# Mutating a nanobody against an antibiotic biosynthesis monooxygenase

The target is an archaeal antibiotic biosynthesis monooxygenase.

Target sequence: MTITLIATMSIREGMMEDAKKALKEGVPKVLANEPGLLEYSPHTVGGKGNENLIIFYEIYKDQEAQKIHGENQRKFDFMHTFGRYVDRNVPVDFKFCSKIL

Starting nanobody, numbered sequentially: QVKLQQSGGGLVQPGGSLRLSCAASESVDNILVDGWYRQAPGNQRELVATIYNGVLASYADSVKGRFTISRDNAKNTVYLQMNNLEPGDTAVYYCNLRAVRGDRLSPPYWGQGTQVTVSS

The two are predicted to dock like this:
Amino acid sequence: MTITLIATMSIREGMMEDAKKALKEGVPKVLANEPGLLEYSPHTVGGKGNENLIIFYEIYKDQEAQKIHGENQRKFDFMHTFGRYVDRNVPVDFKFCSKIL
Amino acid sequence: QVKLQQSGGGLVQPGGSLRLSCAASESVDNILVDGWYRQAPGNQRELVATIYNGVLASYADSVKGRFTISRDNAKNTVYLQMNNLEPGDTAVYYCNLRAVRGDRLSPPYWGQGTQVTVSS
Repeated sequence: MTITLIATMSIREGMMEDAKKALKEGVPKVLANEPGLLEYSPHTVGGKGNENLIIFYEIYKDQEAQKIHGENQRKFDFMHTFGRYVDRNVPVDFKFCSKIL
Repeated sequence: QVKLQQSGGGLVQPGGSLRLSCAASESVDNILVDGWYRQAPGNQRELVATIYNGVLASYADSVKGRFTISRDNAKNTVYLQMNNLEPGDTAVYYCNLRAVRGDRLSPPYWGQGTQVTVSS
């Protein structure tokens, strides 16, 4: 059973371009190292008031794939590098999703 | 079945420090988020700090720069280091965690609470 997750992070004022650069470098490496991570795509959010948001759209093959992803985030520099740009005043938001179709 | 046991609170003078601990009774797989909350008499419980996957911390404005959340997975424990304490930090502090279970987050597992009193 796949696991679908939308994680929303707020980026520190003035740091969005640095955040995007870190994502462009890091996300492909995450995907290459995690065959059970079927989708791992950061997006900006349109609309007034959303200028500092990044949403990750994530699909895991199963719960083991999600566990591996969590372990890798702790081990590898990508999340520490990208995390420098994340706003510390706003907790990460999580929504677990199910397809309607 | 998982119990969160809190320790490290107490009475401290303004400017002092305390480290709160929140130890799980057993290893909890796939922890996604840990949190610390506080509730003063007559107030609603408020978020103090969270840490996503043991890596990405966030803090309420009132404690930013003074408090640090961390997780030690080897000890199944999340910590709140509280420095430069002020009388306004007086409250009962609660930890929680939530783990990924199938296609959802678990309900929060809560600690029992520990009193922190900042008074001269």

All structures and effects on binding here are a computer model's presumably reasonable guesses, not measurements.

## L56M/G102K

The starting design is our incumbent, the best so far. Its L56 (CDR2) rests against target M9 and G83, and its G102 (CDR3) backbone hydrogen-bonds to target Q63. Would L56M/G102K be a stronger or weaker candidate?

Prediction: Much weaker, it seems. The model cannot place this mutant reliably. Either longer side chain might crowd the interface, and the pair is dropped.

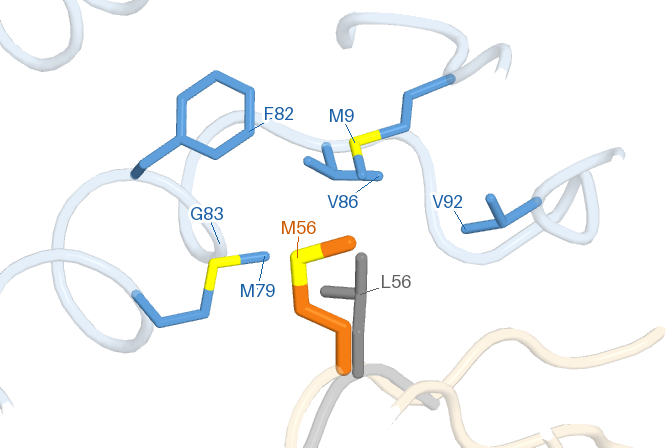
L56M with target M9, G83 and V92, showing the old side chain in gray, the new in orange and target residues in blue. Each close-up shows one of several predicted models, with close polar atoms joined by dashes; a bond that most other predictions lack is treated as absent in the text.

## N53D

Binder N53 (CDR2) lies against target G70 and hydrogen-bonds to Q73 and R74. By your estimate, does N53D improve, impair or maintain binding?

Prediction: Likely maintains, so the incumbent stays. D53 only touches target Q73, but binder N30 gains a hydrogen bond to target Q63, perhaps compensating.

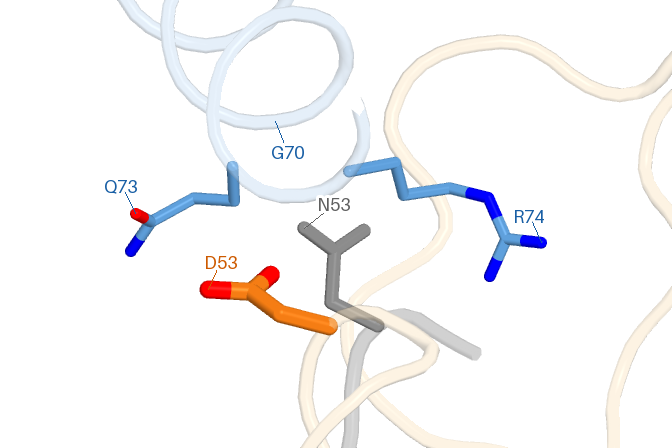
N53D with target G70, Q73 and R74.

## N30T/Y59F

Binder N30 (CDR1) touches target K67. Binder Y59 (CDR2) leans on target R88, and their backbones hydrogen-bond. How would you describe the impact of N30T/Y59F?

Prediction: Negative, most likely, and neither mutation is kept. T30 only grazes target Q63 and K67, while F59 retains just the backbone bond. Either loss of packing could be responsible.

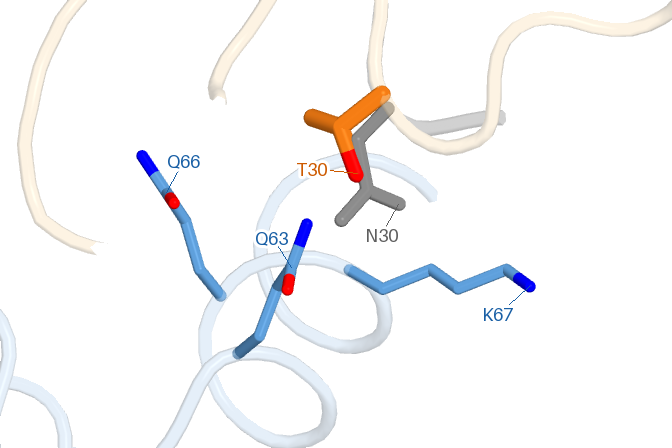
N30T with target Q63, Q66 and K67.

## Y52L/L56F

Binder Y52 (CDR2) sits against target V92 and F94, and binder L56 against target M9 and G83. Would Y52L/L56F make a stronger or weaker candidate?

Prediction: Far weaker, it seems, so the incumbent stands. No trustworthy complex emerges. Both replacements are hydrophobic, suggesting that this patch also demands a particular shape.

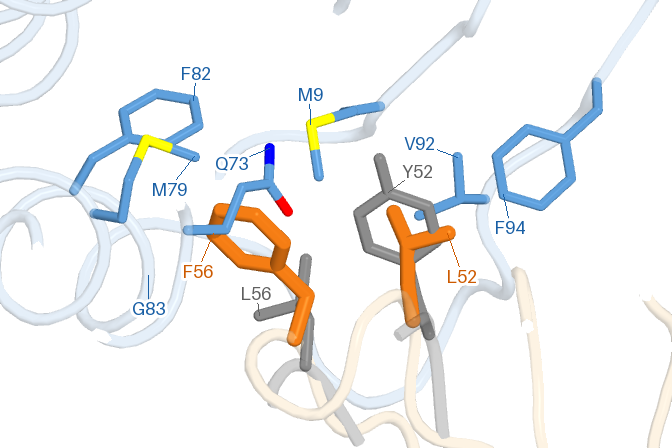
Y52L/L56F with target M9, G83, V92 and F94.

## V100L/G102E

Binder V100 (CDR3) contacts target Q66 and F96; like G102, it hydrogen-bonds through its backbone to target Q63. Do you expect V100L/G102E to improve, impair or maintain binding?

Prediction: Likely impairs it severely, and the pair is discarded. The binding geometry becomes uncertain. Either mutation might disturb the loop's approach to target Q63.

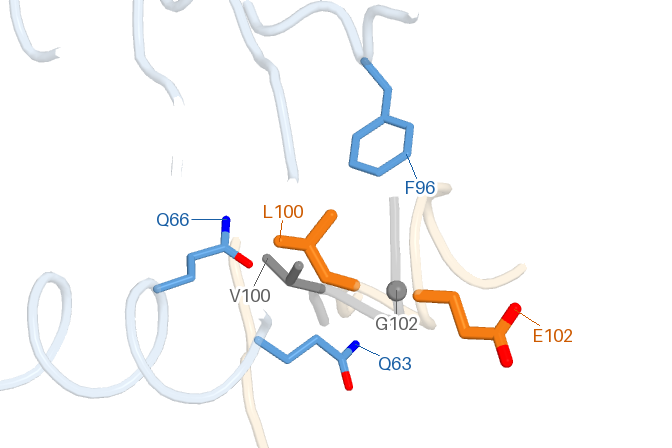
V100L/G102E with target Q63, Q66 and F96.

## D103R

Binder D103 (CDR3) just brushes target F96 and S98. What impact would D103R have?

Prediction: Negligible, most likely, so it is not adopted. R103 reaches target M1 and hydrogen-bonds to the backbone of T2. Contacts with a potentially mobile chain end may be worth little.

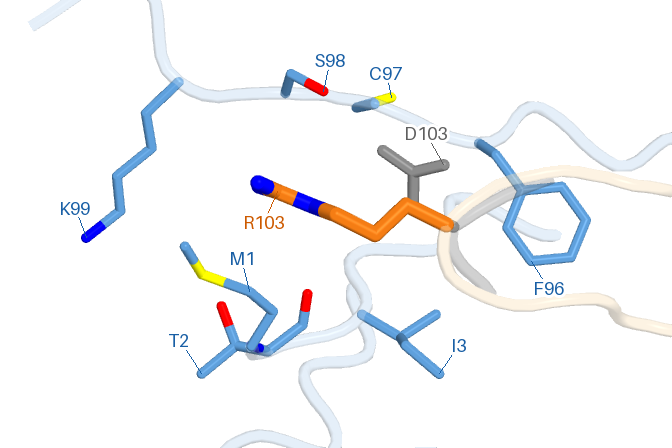
D103R with target M1, T2, F96 and S98.

## D29E/R104L

Binder D29 (CDR1) is at the edge of contact with target K67, as is binder R104 (CDR3) with target F96. Would D29E/R104L be stronger or weaker?

Prediction: Neither; it seems equivalent, and the incumbent remains. E29 forms a salt bridge with target K67, while L104 stays peripheral. Binder L56 and D103 also pick up target R88 and M1, respectively. Competition from water may limit the salt bridge's value.

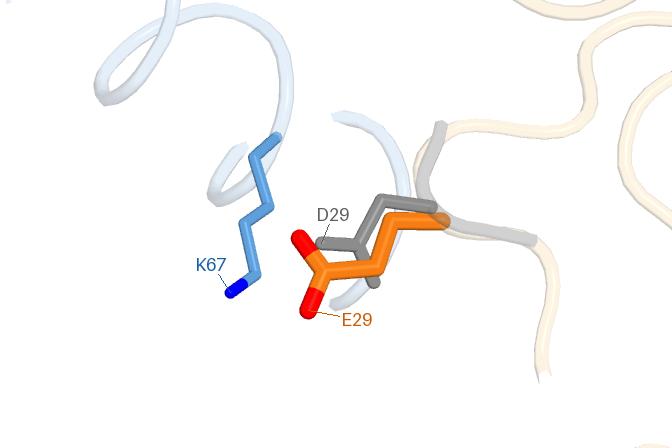
D29E with target K67.

## Y52T

Binder Y52 covers target V92 and F94. Would you estimate that Y52T improves, impairs or maintains binding?

Prediction: Likely impairs, so tyrosine stays. T52 touches only target F94, and binder L56 loses target M9. The large ring probably fills space that threonine cannot.

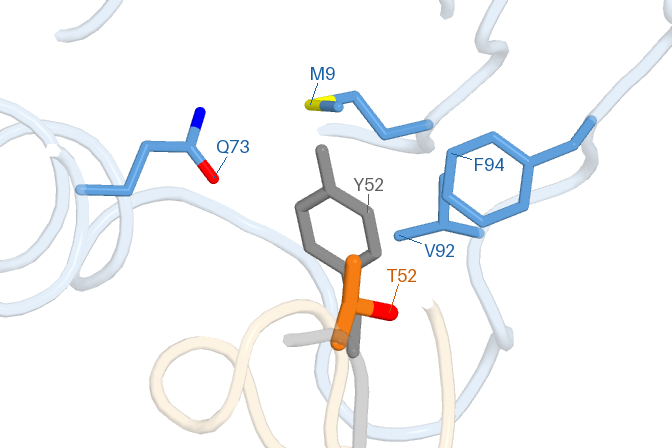
Y52T with target M9, V92 and F94.

## Y59S/D103L

Binder Y59 meets target R88 through packing and a backbone bond, while binder D103 skims target F96 and S98. How would you describe the effect of Y59S/D103L?

Prediction: Negative, most likely, and both are dropped. L103 touches target M1. S59 keeps only the backbone bond, and binder framework residues D61 and K64 lose their hydrogen bonds to target N89. Tyrosine may support this edge, though neither replacement of it is tested alone.

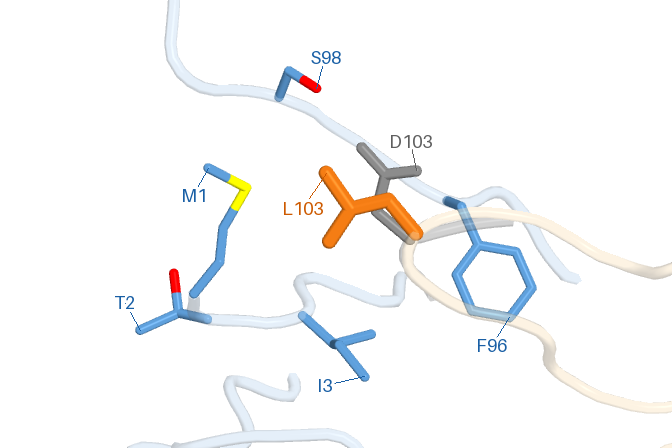
D103L with target M1, F96 and S98.

## V55H

Binder V55 (CDR2) nestles against target R74, M79 and H80. Is V55H a stronger or weaker candidate?

Prediction: Much weaker, it seems, so valine remains. The model finds no convincing arrangement for the complex. Histidine is plausibly too bulky or polar for this spot.

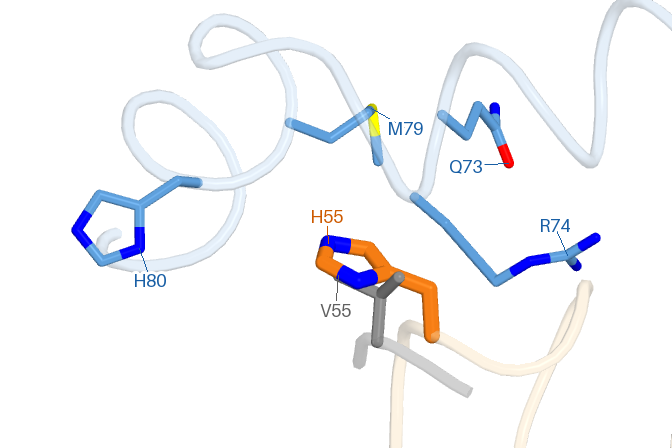
V55H with target R74, M79 and H80.

## Y52K/G102Y

Binder Y52 contacts target V92 and F94, and the binder's G102 backbone bonds to target Q63. Should Y52K/G102Y improve, impair or maintain binding?

Prediction: Likely impairs it greatly, leaving the incumbent in place. The mutant's position cannot be determined reliably. A charge beside hydrophobic residues, a ring crowding the loop, or both could explain this.

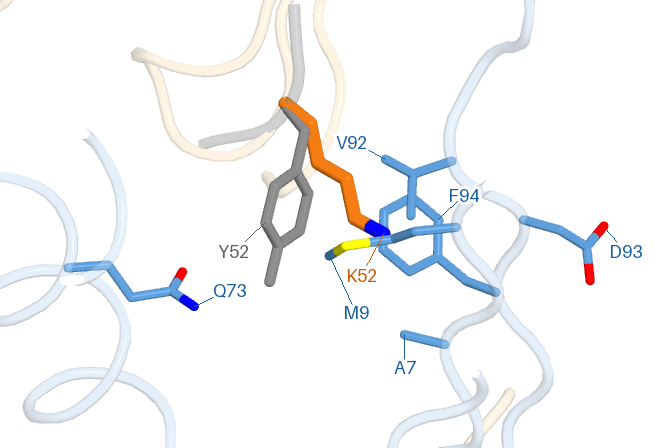
Y52K, laid onto the earlier design's pose, with target M9, V92 and F94.

## G102A

Binder G102 has no side chain and meets target Q63 through a backbone hydrogen bond. What impact would G102A have?

Prediction: Negligible, most likely, and it is not carried forward. The bond survives, and binder D103 gains contact with target M1. A methyl group apparently fits, so glycine is not essential.

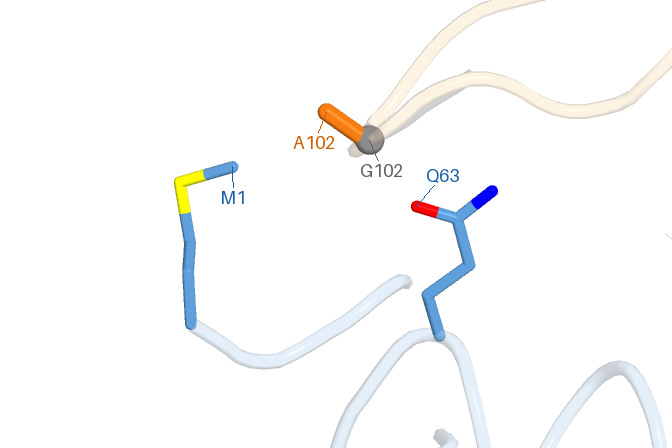
G102A with target M1 and Q63.

## A57W

Binder A57 (CDR2) makes only glancing contact with target R88. Would A57W be stronger or weaker?

Prediction: Weaker, it seems, so it is set aside. W57 lies against target R88 and bonds to it through the binder backbone, and binder L47 reaches target P91. However, binder K64 loses its hydrogen bond to target N89. The large ring may shift this edge unfavorably despite the added contacts.

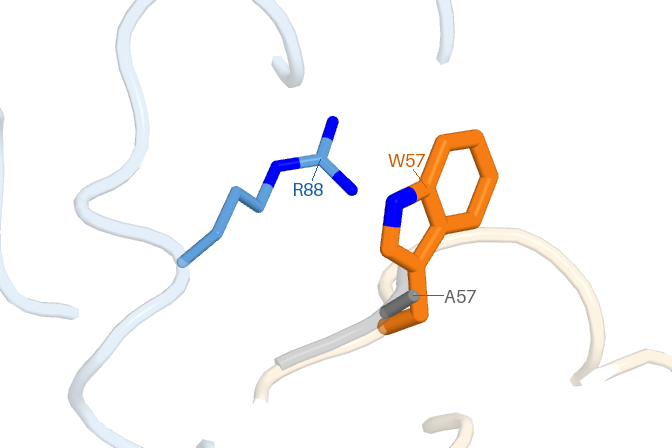
A57W with target R88.

## A57P

Binder A57 again starts out just within reach of target R88. By your estimate, does A57P improve, impair or maintain binding?

Prediction: Likely improves, and this mutant becomes the incumbent. P57 still only grazes target R88, so contacts do not explain the gain. Proline restricts the backbone and may hold CDR2 in a suitable shape.

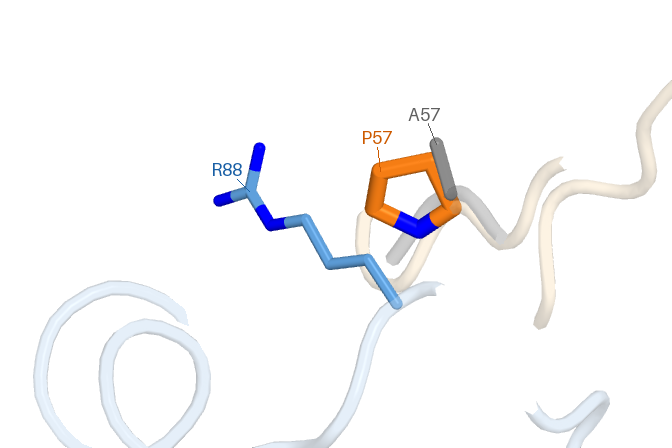
A57P with target R88.

## V100I/G102P

In the A57P incumbent, V100 touches target I3, Q66 and F96, and both V100 and G102 make backbone bonds to target Q63. How would you describe the impact of V100I/G102P?

Prediction: Negative, most likely, so the incumbent holds. I100 preserves valine's contacts, but P102 touches target Q63 without bonding. Binder Y52 and N53 gain hydrogen bonds, while binder V33, V55 and L56 lose target F94, H80 and V92, respectively. Proline's missing backbone NH is a plausible cause, though isoleucine may contribute.

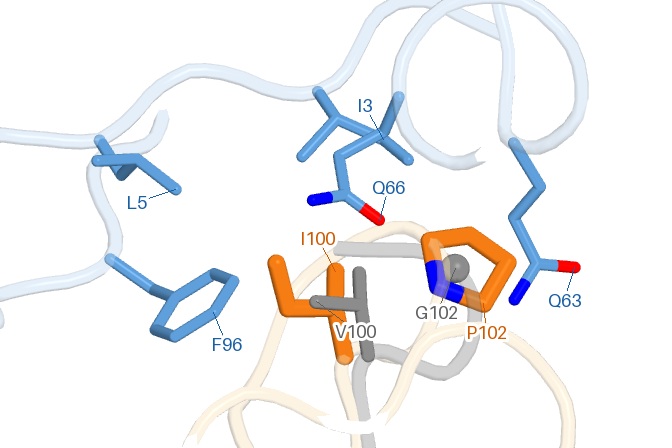
V100I/G102P with target I3, Q63, Q66 and F96.

## Y52D

The incumbent's Y52 rests on target V92 and F94. Would Y52D be a stronger or weaker candidate?

Prediction: Far weaker, it seems, and it is rejected. D52 still touches both residues, and binder N53 gains hydrogen bonds to target G70 and R74. Yet binder V33 loses target F94, and binder L56 loses target M9 and V92. Burying a carboxylate against this hydrophobic surface probably adds to the cost of removing the ring.

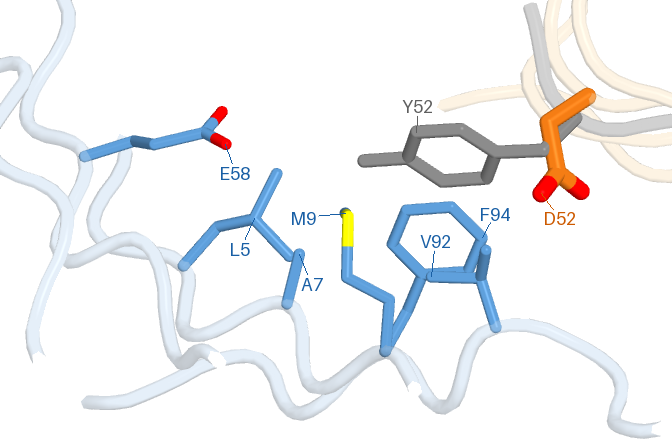
Y52D with target M9, E58, V92 and F94.

## L32F/V33I

In the binder's CDR1, L32 contacts target F94 and F96, and V33 contacts target F94. Do you expect L32F/V33I to improve, impair or maintain binding?

Prediction: Likely improves, making this the new incumbent. F32 keeps both aromatic partners and adds target L5, while I33 only brushes target F94. Binder Y52 and N53 gain hydrogen bonds to target Q73 and the G70 backbone, respectively, while binder D29 and N30 loosen from target K67 and Q63. Fuller coverage of the hydrophobic strands may explain the gain, but neither mutation is tested alone.

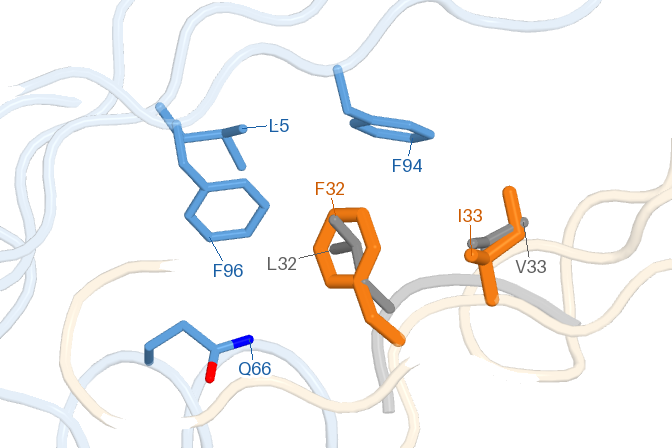
L32F/V33I with target L5, F94 and F96.

## The resulting design

The best design overall is L32F/V33I/A57P. It is predicted to be a far better candidate than the start, with a confidently modelled interface.

Final sequence: QVKLQQSGGGLVQPGGSLRLSCAASESVDNIFIDGWYRQAPGNQRELVATIYNGVLPSYADSVKGRFTISRDNAKNTVYLQMNNLEPGDTAVYYCNLRAVRGDRLSPPYWGQGTQVTVSS

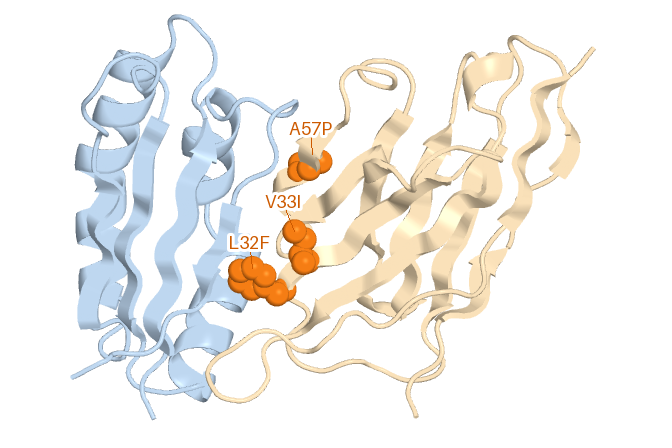
The final complex, with the target pale blue, the binder pale orange and side chains that differ from the start as orange spheres.

## What this target wants

The predictions favor large hydrophobic side chains over the target strands bearing L5, F94 and F96. Binder F32, introduced together with I33, covers this surface, supported by V100 and L105. Tyrosine is favored at binder position 52, where it touches target F94 and hydrogen-bonds to Q73; every mutant replacing it fares worse.

Elsewhere in CDR2, the predictions favor compact, nonpolar V55 against target R74 and M79, and proline at 57. Keeping binder L56 and Y59, the latter bonded to the backbone of target R88, looks prudent, although their replacements all come paired with other mutations. Glycine or alanine suits binder position 102.

The predictions argue against small or charged residues at binder position 52, histidine at 55 and tryptophan at 57, and less conclusively against long side chains, aromatic rings or proline at 102. The polar changes tried at binder positions 29, 53 and 103 bring no evident gain, so an extra salt bridge or hydrogen bond need not mean better predicted binding.